Mutations at the interface of a nanobody with a Parvarchaeum methyltransferase

The starting design is a 118-residue nanobody (VHH), modelled against a mostly helical surface of methyltransferase type 12 from Parvarchaeum. All structures and binding effects described here are predicted by computation; none is measured in a laboratory.

Target sequence, possibly one domain of the protein: MDAVSYYNSIKDSYEKLYSREQENKIRFFLSKINIKSNDKILDVGAGSGILESLLSENKITALEPSNMSDIIILKNLSNVSVIKETIQDFNPNDKFDVVFCITVLQDIKEEERDKVIKKLFSLTAENGHLIISVLNVSKIDLSSLNPANSGYIENDRYFIFFNGGKSFLS

Starting nanobody: QVQLQESGGGLVQPGGSLRLSCIASGRTSSLDDMGWFRQVPGKERTFVSGIDLSTGKAYYVNSVKGRFTISRDRAKNTVYLQMNSLKPEDTAVYYCAALNLDLQRIYWGQGTQVTVSS

Computed backbone of the complex, before any changes:
């Protein structure tokens, strides 16, 4: 086997492993919350659209500023609206019943994180859920924000918030 | 590894037609969708049309619906874009794209220039 063929075989195996990690995290979160078929979903930092591929009944807004959004578009998922914007620039008219922000915050500039977190909370409708996860090594800790559930999955630390109305972060 | 080669670009007058072809080679059995994007210099690449290789279901950006038709020839690992009623706004470099869902990977061709001008 020549060097190019060897490198390509290792790259393919690495990419399959990464995709499995992302899918495992998403399936775990889906098992932790009860998503109704009419729930509106926001996927912040949607990447290649793994969540979008797993949910066919819900209207999903896939927010992905990178060229990874081209992958989501080619998947041609009828329930998905792809928006090539950052969360910082995203200003929708409506709130969402479920908001996902999986493995995103560590890539946001430290000085912008608090503002983004507040925005994620503001986009979560009453009786809705906000799921935030971060790389465990990032040391980002949201436990002071009173999550309904928290823990670890794969290489992430996660926090699940429920908008009960009165106590939701303002 | 997948490699894509576009052909069929050129200069055409408004209202004219062109047919683009994209031949895929390499590990093509793993591809799920193929399609076309286009790019005007200095601007972001934008989606034009795609096709599900297993079902043949075609999909389009609204601005080309009714004028462009995507099709596939599975035996030749080739997709075609028939572009009719061409407008100056269709002037761009057209890139073929192919999707491998298992690897979450998109492959790109080198591009073919389409110029619509009087």
């Amino acid at each position: 086997m020549d060097a190019v063929s060897y490198y390509n075989s290792i790259k393919d195996s690495y990419e399959k492993l990464y995709s499995r990690e992302q899918e495992n995290k998403i399936r775990f979160f889906l098992s932790k919350i009860n998503i109704k078929s009419n729930d509106k979903i926001l996927d912040v930092g949607a990447g290649s659209g793994i969540l979008e591929s797993l949910l066919s009944e819900n209207k999903i807004t896939a927010l992905e500023p990178s060229n990874m959004s081209d992958i989501i578009i080619l998947k041609n998922l009828s329930n998905v609206s792809v928006i090539k914007e950052t969360i910082q620039d995203f200003n929708p008219n409506d709130k969402f019943d479920v908001v996902f922000c999986i493995t995103v915050l560590q890539d946001i500039k430290e000085e912008e994180r608090d503002k983004v977190i507040k925005k994620l909370f503001s986009l979560t409708a009453e009786n809705g859920h906000l799921i935030i996860s971060v790389l465990n090594v990032s040391k980002i800790d949201l436990s002071s924000l009173n999550p309904a559930n928290s823990g670890y999955i794969e290489n992430d630390r996660y926090f699940i918030f429920f908008n009960g109305g009165k106590s939701f972060l303002s | 590894q997948v490699q894509l080669q576009e052909s069929g670009g050129g200069l055409v007058q408004p209202g004219g037609s062109l047919r683009l072809s994209c031949i895929a080679s390499g590990r093509t059995s793993s591809l799920d969708d193929m399609g076309w994007f286009r790019q005007v210099p200095g601007k972001e690449r934008t989606f034009v049309s795609g096709i599900d290789l297993s079902t043949g279901k075609a999909y389009y950006v609204n601005s080309v619906k009714g004028r462009f038709t995507i099709s596939r020839d599975r035996a030749k690992n080739t997709v075609y874009l028939q572009m009719n009623s061409l407008k100056p706004e269709d002037t761009a470099v057209y890139y073929c794209a192919a999707l491998n869902l298992d690897l979450q990977r998109i492959y790109w061709g080198q591009g073919t220039q389409v110029t619509v001008s009087s």

Numbering is sequential along each chain and follows no antibody scheme. Target residues are always labelled as such.

The nanobody covers target D70, I71, I73, L74 and K75 with L99, L101 and I106 of CDR3 and the framework aromatics F37, F47 and W108. Y59 of CDR2 hydrogen-bonds to the backbone of target L74, and Q104 of CDR3 to target S48 and K75. R27, D102, L103 and R105 meet a charged patch formed by target K11, D12, E15 and K16. Framework E44 and R45 form salt bridges with target K84 and D70, respectively. Each mutant is made from, and compared with, the best design so far, called the parent sequence.

1. D52->N/G56->D/I106->L is predicted to bind far worse. D52 and G56 of CDR2 have no steady target contact, while I106 rests against target D70, I71 and L74. The mutations move a negative charge within CDR2 and change the branching of an interface side chain. The mutant has no reliable pose, and the old contacts do not explain so large a loss.

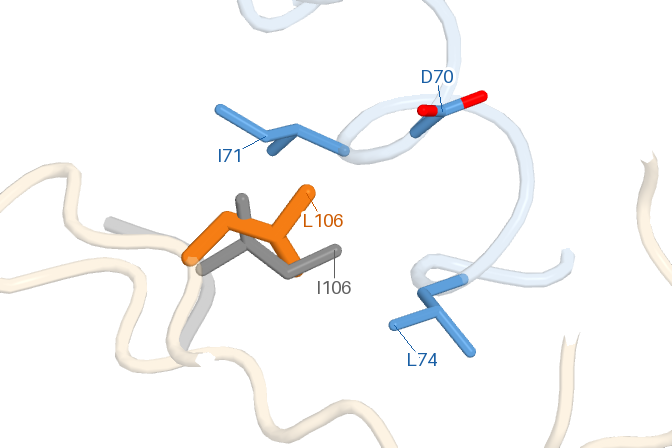
I106->L overlaid on the parent's pose near target D70, I71 and L74, with the old side chain gray, the new one orange and target residues blue. Dashes in these pictures mark polar contacts in a single prediction; only those that persist from model to model count as bonds in the text.

2. S29->G/L101->W is strongly disfavored by the calculation. S29 of CDR1 makes no lasting contact, and L101 lies against target K75. Glycine may loosen CDR1, and tryptophan needs more room than leucine, but the model cannot place this mutant with confidence and neither mutation can be singled out.

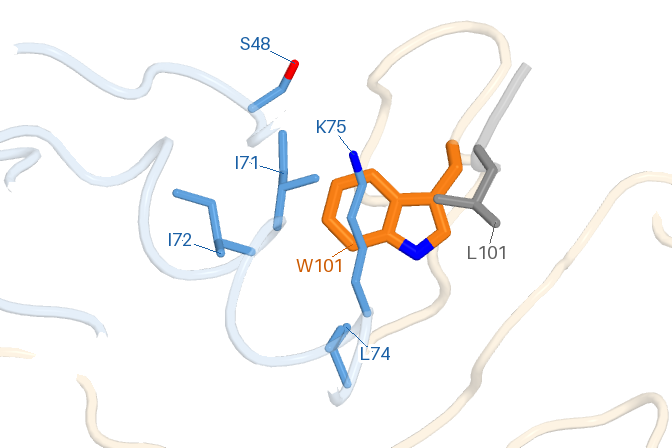
L101->W overlaid on the parent's pose, with target S48, I71, L74 and K75.

3. D33->Y/G35->I is much less likely to bind, by the model. In CDR1, D33 only grazes target L74 and G35 has no steady contact. No dependable pose emerges with the two larger side chains, which may crowd the binding face or disturb the nanobody's own packing.

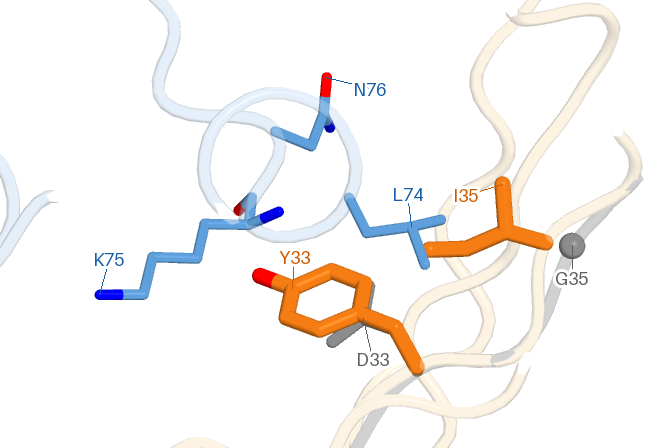
D33->Y/G35->I on the parent's pose, beside target L74, K75 and N76.

4. With D33->Y/G35->Y/Y59->R, the modelled interface deteriorates sharply. Besides its hydrogen bond, Y59 lies against target L74 and N76. Arginine replaces that ring with a flexible, charged chain while CDR1 again gains bulk. Either change could account for the uncertain placement of the mutant.

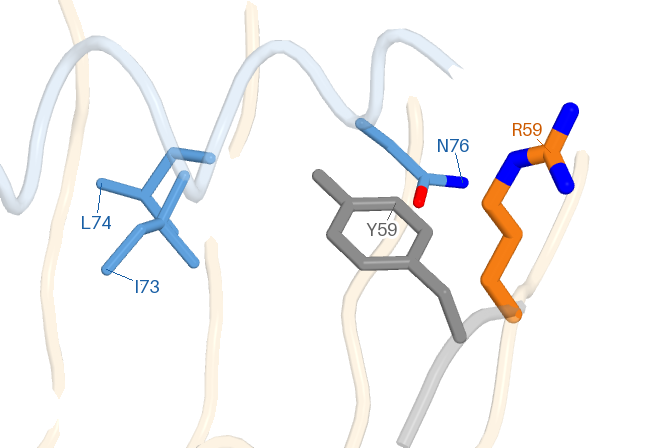
Y59->R with target I73, L74 and N76.

5. L101->I/D102->V is predicted to bind worse. In the parent sequence, L101 touches target K75 and D102 pairs with target K16. Valine cannot form that salt bridge, and two adjacent beta-branched residues may restrict CDR3. Both reasons are inferences, since the new contacts are unresolved.

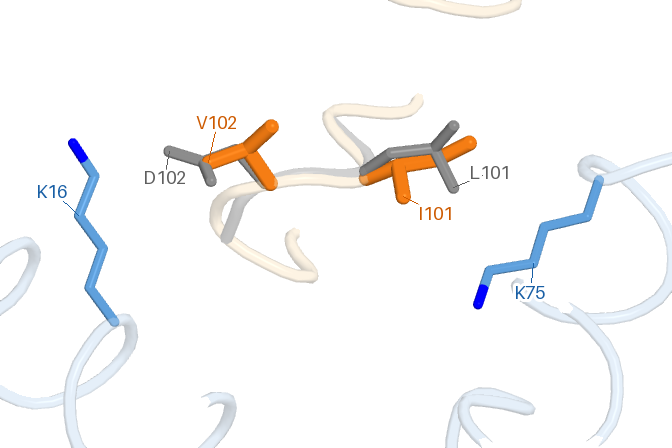
L101->I/D102->V on the parent's pose, with target K16 and K75.

6. L99->R/D102->F is heavily disfavored by the calculation. L99 sits against target L74 and K75, so arginine would bring a positive charge next to a leucine and a lysine. Phenylalanine also removes the acidic partner of target K16. Both changes plausibly contribute, and the model settles on no clear pose.

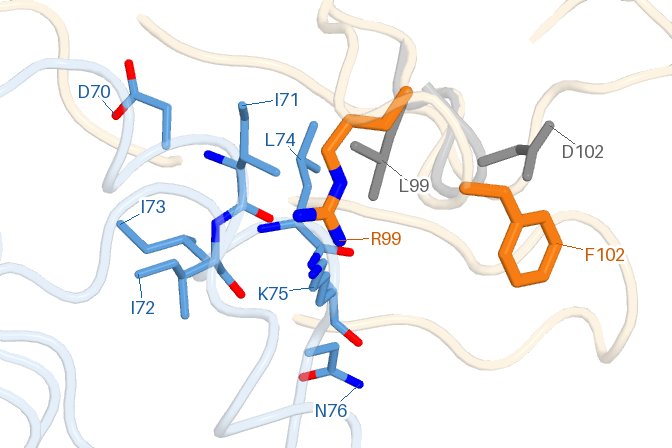
L99->R/D102->F on the parent's pose, with target residues D70 through N76.

7. D102->W/L103->M/I106->K is far less likely to bind, by the model. It gives up the salt bridge to target K16 and replaces the leucine lying along target D12 and K16. Lysine at 106 could in principle pair with target D70, but burying it beside target I71 and L74 is probably costly. No trustworthy pose results, and the starting design remains the parent sequence.

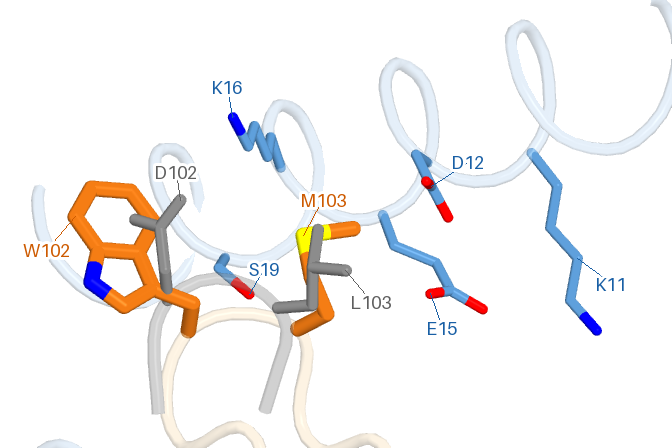
D102->W/L103->M on the parent's pose, near target K11, D12, E15 and K16.

8. A58->P/L101->W/I106->L is predicted to bind far better. Where L101 touched only target K75, W101 spreads across target S53, I71, K75 and L77. L106 keeps target D70 and I71 but releases target L74, and Q104 loses its hydrogen bond to target K75. Position 58 has no steady contact before or after, though proline may stiffen CDR2. The broad indole ring is a plausible source of the gain, yet W101 and L106 each appeared in a disfavored mutant, so any benefit seems to depend on the accompanying mutations. All three carry forward in the new parent sequence.

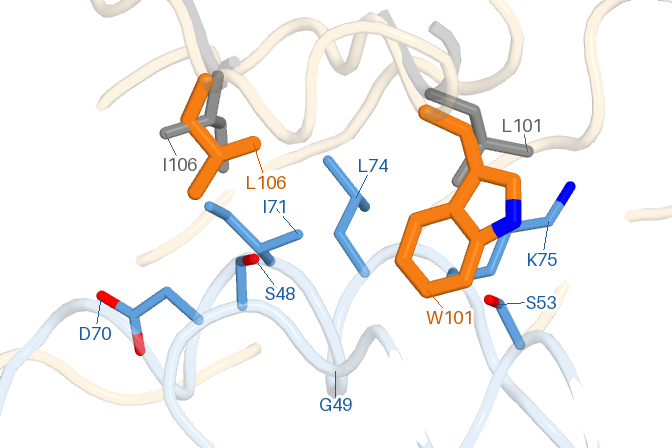
L101->W/I106->L with target S53, D70, I71, L74 and K75.

9. With Y59->S/L106->I, the modelled interface deteriorates greatly. Serine is too short to reproduce the tyrosine's contacts with target L74 and N76, and the pose becomes uncertain. Isoleucine at 106 was compatible with the starting pose, which casts suspicion on the loss of Y59, although the reversion may also matter now that W101 is present.

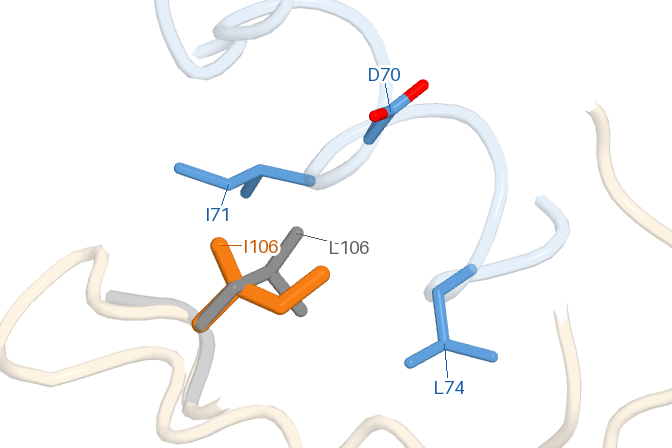
L106->I on the parent's pose, beside target D70, I71 and L74.

10. D102->F/Q104->Y/L106->Y is strongly disfavored by the calculation. In the parent sequence, D102 pairs with target K16, Q104 hydrogen-bonds to target S48 and touches target I50, and L106 fits against target D70 and I71. Three aromatic rings probably demand too much room while sacrificing polar contacts. No reliable arrangement is found for the mutant.

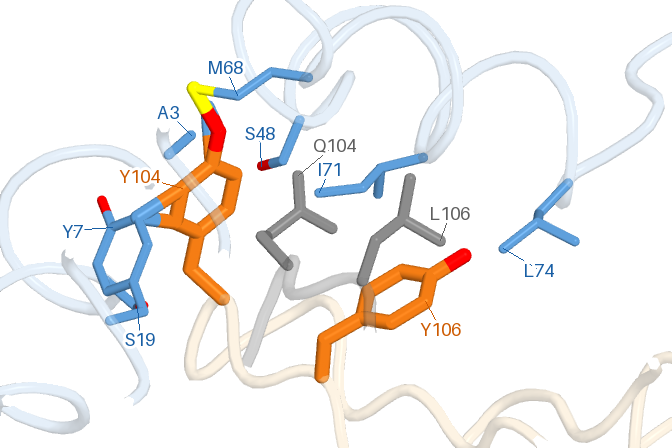
Q104->Y/L106->Y with target residues including Y7, S48, I71 and L74.

11. A97->I/Q104->L/R105->Y is predicted to bind much worse. Tyrosine cannot replace the salt bridges from R105 to target D12 and E15, and a leucine side chain cannot hydrogen-bond to target S48. Isoleucine adds bulk where A97 just brushes target L74. The lost polar groups are a likely cause, though there is no firm pose to confirm it.

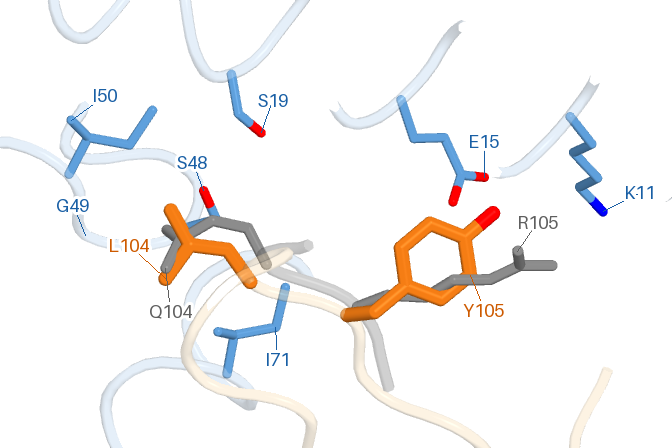
Q104->L/R105->Y on the parent's pose, with target K11, E15, S48 and I50.

12. D33->E/Y59->I/D102->N is much less likely to bind, by the model. In the current parent sequence, D33 forms a salt bridge with target K75, and glutamate keeps that charge on a longer arm. Asparagine neutralizes the partner of target K16, while isoleucine removes the ring and hydroxyl facing target L74. The mutant's placement is unclear, and these effects cannot be separated.

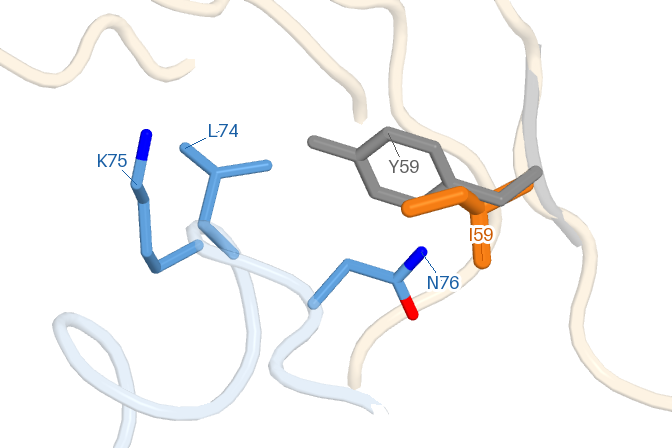
Y59->I on the parent's pose, near target L74, K75 and N76.

13. With G35->Y/Y59->F/R105->P, the modelled interface deteriorates severely. Phenylalanine keeps the ring at 59 but lacks the hydroxyl for bonding to the backbone of target L74. Proline removes the charge facing target D12 and E15 and may bend CDR3, while tyrosine could be cramped where G35 skims target L74. No convincing pose remains.

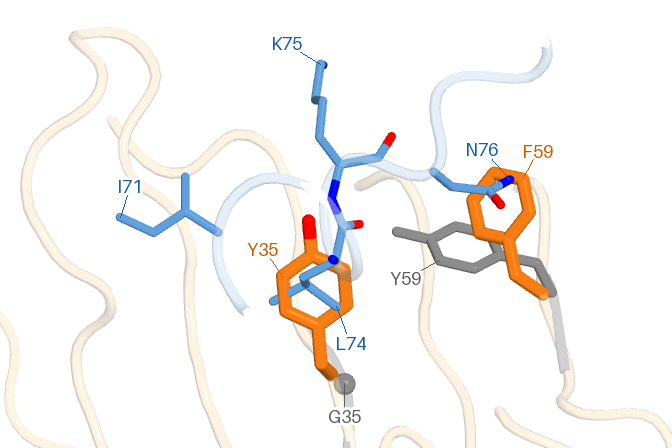
G35->Y/Y59->F on the parent's pose, with target I71, L74, K75 and N76.

14. L99->P/R105->K is heavily disfavored by the calculation. Proline replaces a leucine resting on target L74 and K75 and constrains the CDR3 backbone. Lysine retains the positive charge but may span target D12 and E15 less well than arginine's broad guanidinium group. With the proline present and the pose unresolved, lysine cannot be judged alone.

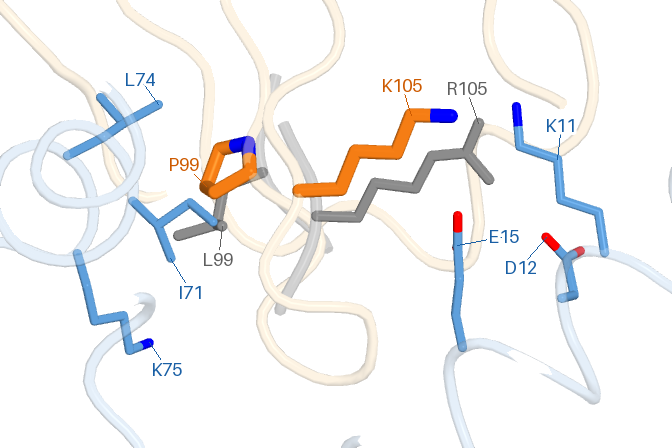
L99->P/R105->K on the parent's pose, with target D12, E15, L74 and K75.

15. G35->D/G50->S/A97->G is predicted to bind far worse. All three original residues are small and make only glancing contact with target L74. A carboxylate and a hydroxyl probably make poor neighbors for that leucine, and glycine at 97 may loosen the base of CDR3. The model gives no dependable new contacts.

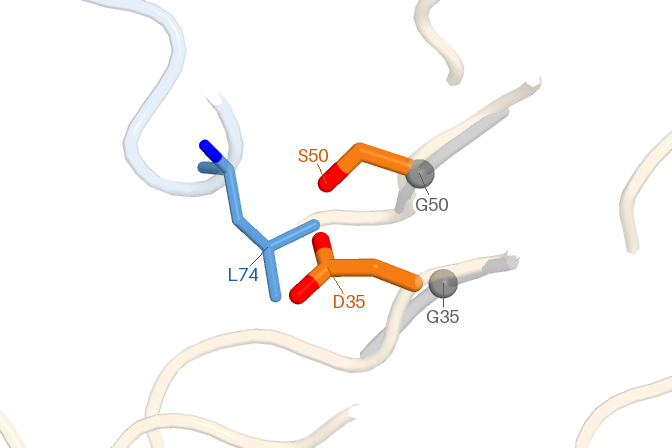
G35->D/G50->S on the parent's pose, beside target L74.

16. D32->L/L103->F/L106->Y is far less likely to bind, by the model. Leucine at 32 removes an acid at the fringe of target K75. Aromatic rings replace the leucines that meet target D12 and K16 (L103) and target D70 and I71 (L106). The pose is again uncertain. As in mutant 10, tyrosine may be too large for position 106, but neither mutant isolates it.

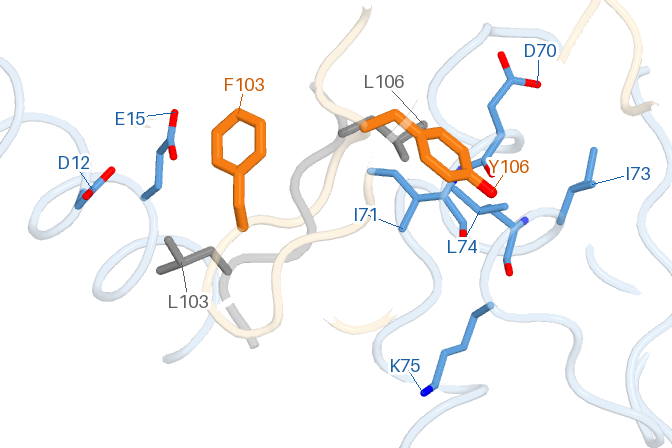
L103->F/L106->Y on the parent's pose, with target D12, E15, D70 and I71.

17. D33->R/G56->D is favored by the calculation. The salt bridge from D33 to target K75 gives way to an arginine that lies against target L74 and hydrogen-bonds to the backbone of target K75. Q104 regains its hydrogen bond to that lysine, while F37 and L99 lose contact with target L74, and W101 with target I71. Position 56 still has no steady contact. Arginine's long reach may explain the gain, although an indirect contribution from D56 cannot be excluded. Both mutations are kept.

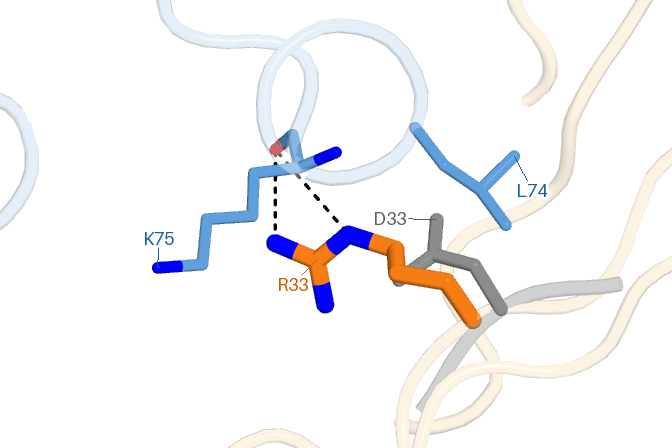
D33->R with target L74 and K75.

The best design overall is mutant 17. It carries D33->R/G56->D/A58->P/L101->W/I106->L relative to the starting design and is predicted to bind far better than it, with a confidently modelled interface.

Final nanobody: QVQLQESGGGLVQPGGSLRLSCIASGRTSSLDRMGWFRQVPGKERTFVSGIDLSTDKPYYVNSVKGRFTISRDRAKNTVYLQMNSLKPEDTAVYYCAALNWDLQRLYWGQGTQVTVSS

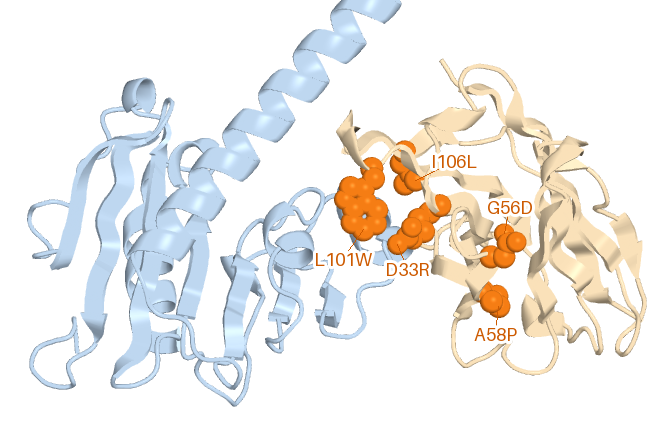
The whole final complex, with the target pale blue, the nanobody pale orange and side chains that differ from the start as orange spheres.

Against this target, the predictions favor hydrophobic and aromatic cover for the helix spanning target D70 to K75. L99 and W101 rest on target K75, L106 on target D70 and I71, F47 on target I73, and F37 and W108 on target D70. Side chains that both pack and hydrogen-bond complete this surface: R33 and Y59 reach the backbone of target K75 and L74, respectively, and Q104 links target S48 and K75. R33, W101 and L106 are supported only in combination with other mutations, including P58 and D56, which make no steady contact.

Around that helix, the favored design matches charges, with R105 facing target D12 and E15, R45 facing target D70, and E44 facing target K84, while L103 lies along target D12 and K16. Every mutant replacing D102 is disfavored, although its salt bridge to target K16 is not among the final contacts. The calculation also disfavors combinations that enlarge G35, replace Y59, Q104 or R105, put arginine or proline at 99, or put lysine or tyrosine at 106. Because every mutant carries several mutations, these cautions are firmer for the combinations than for any one position.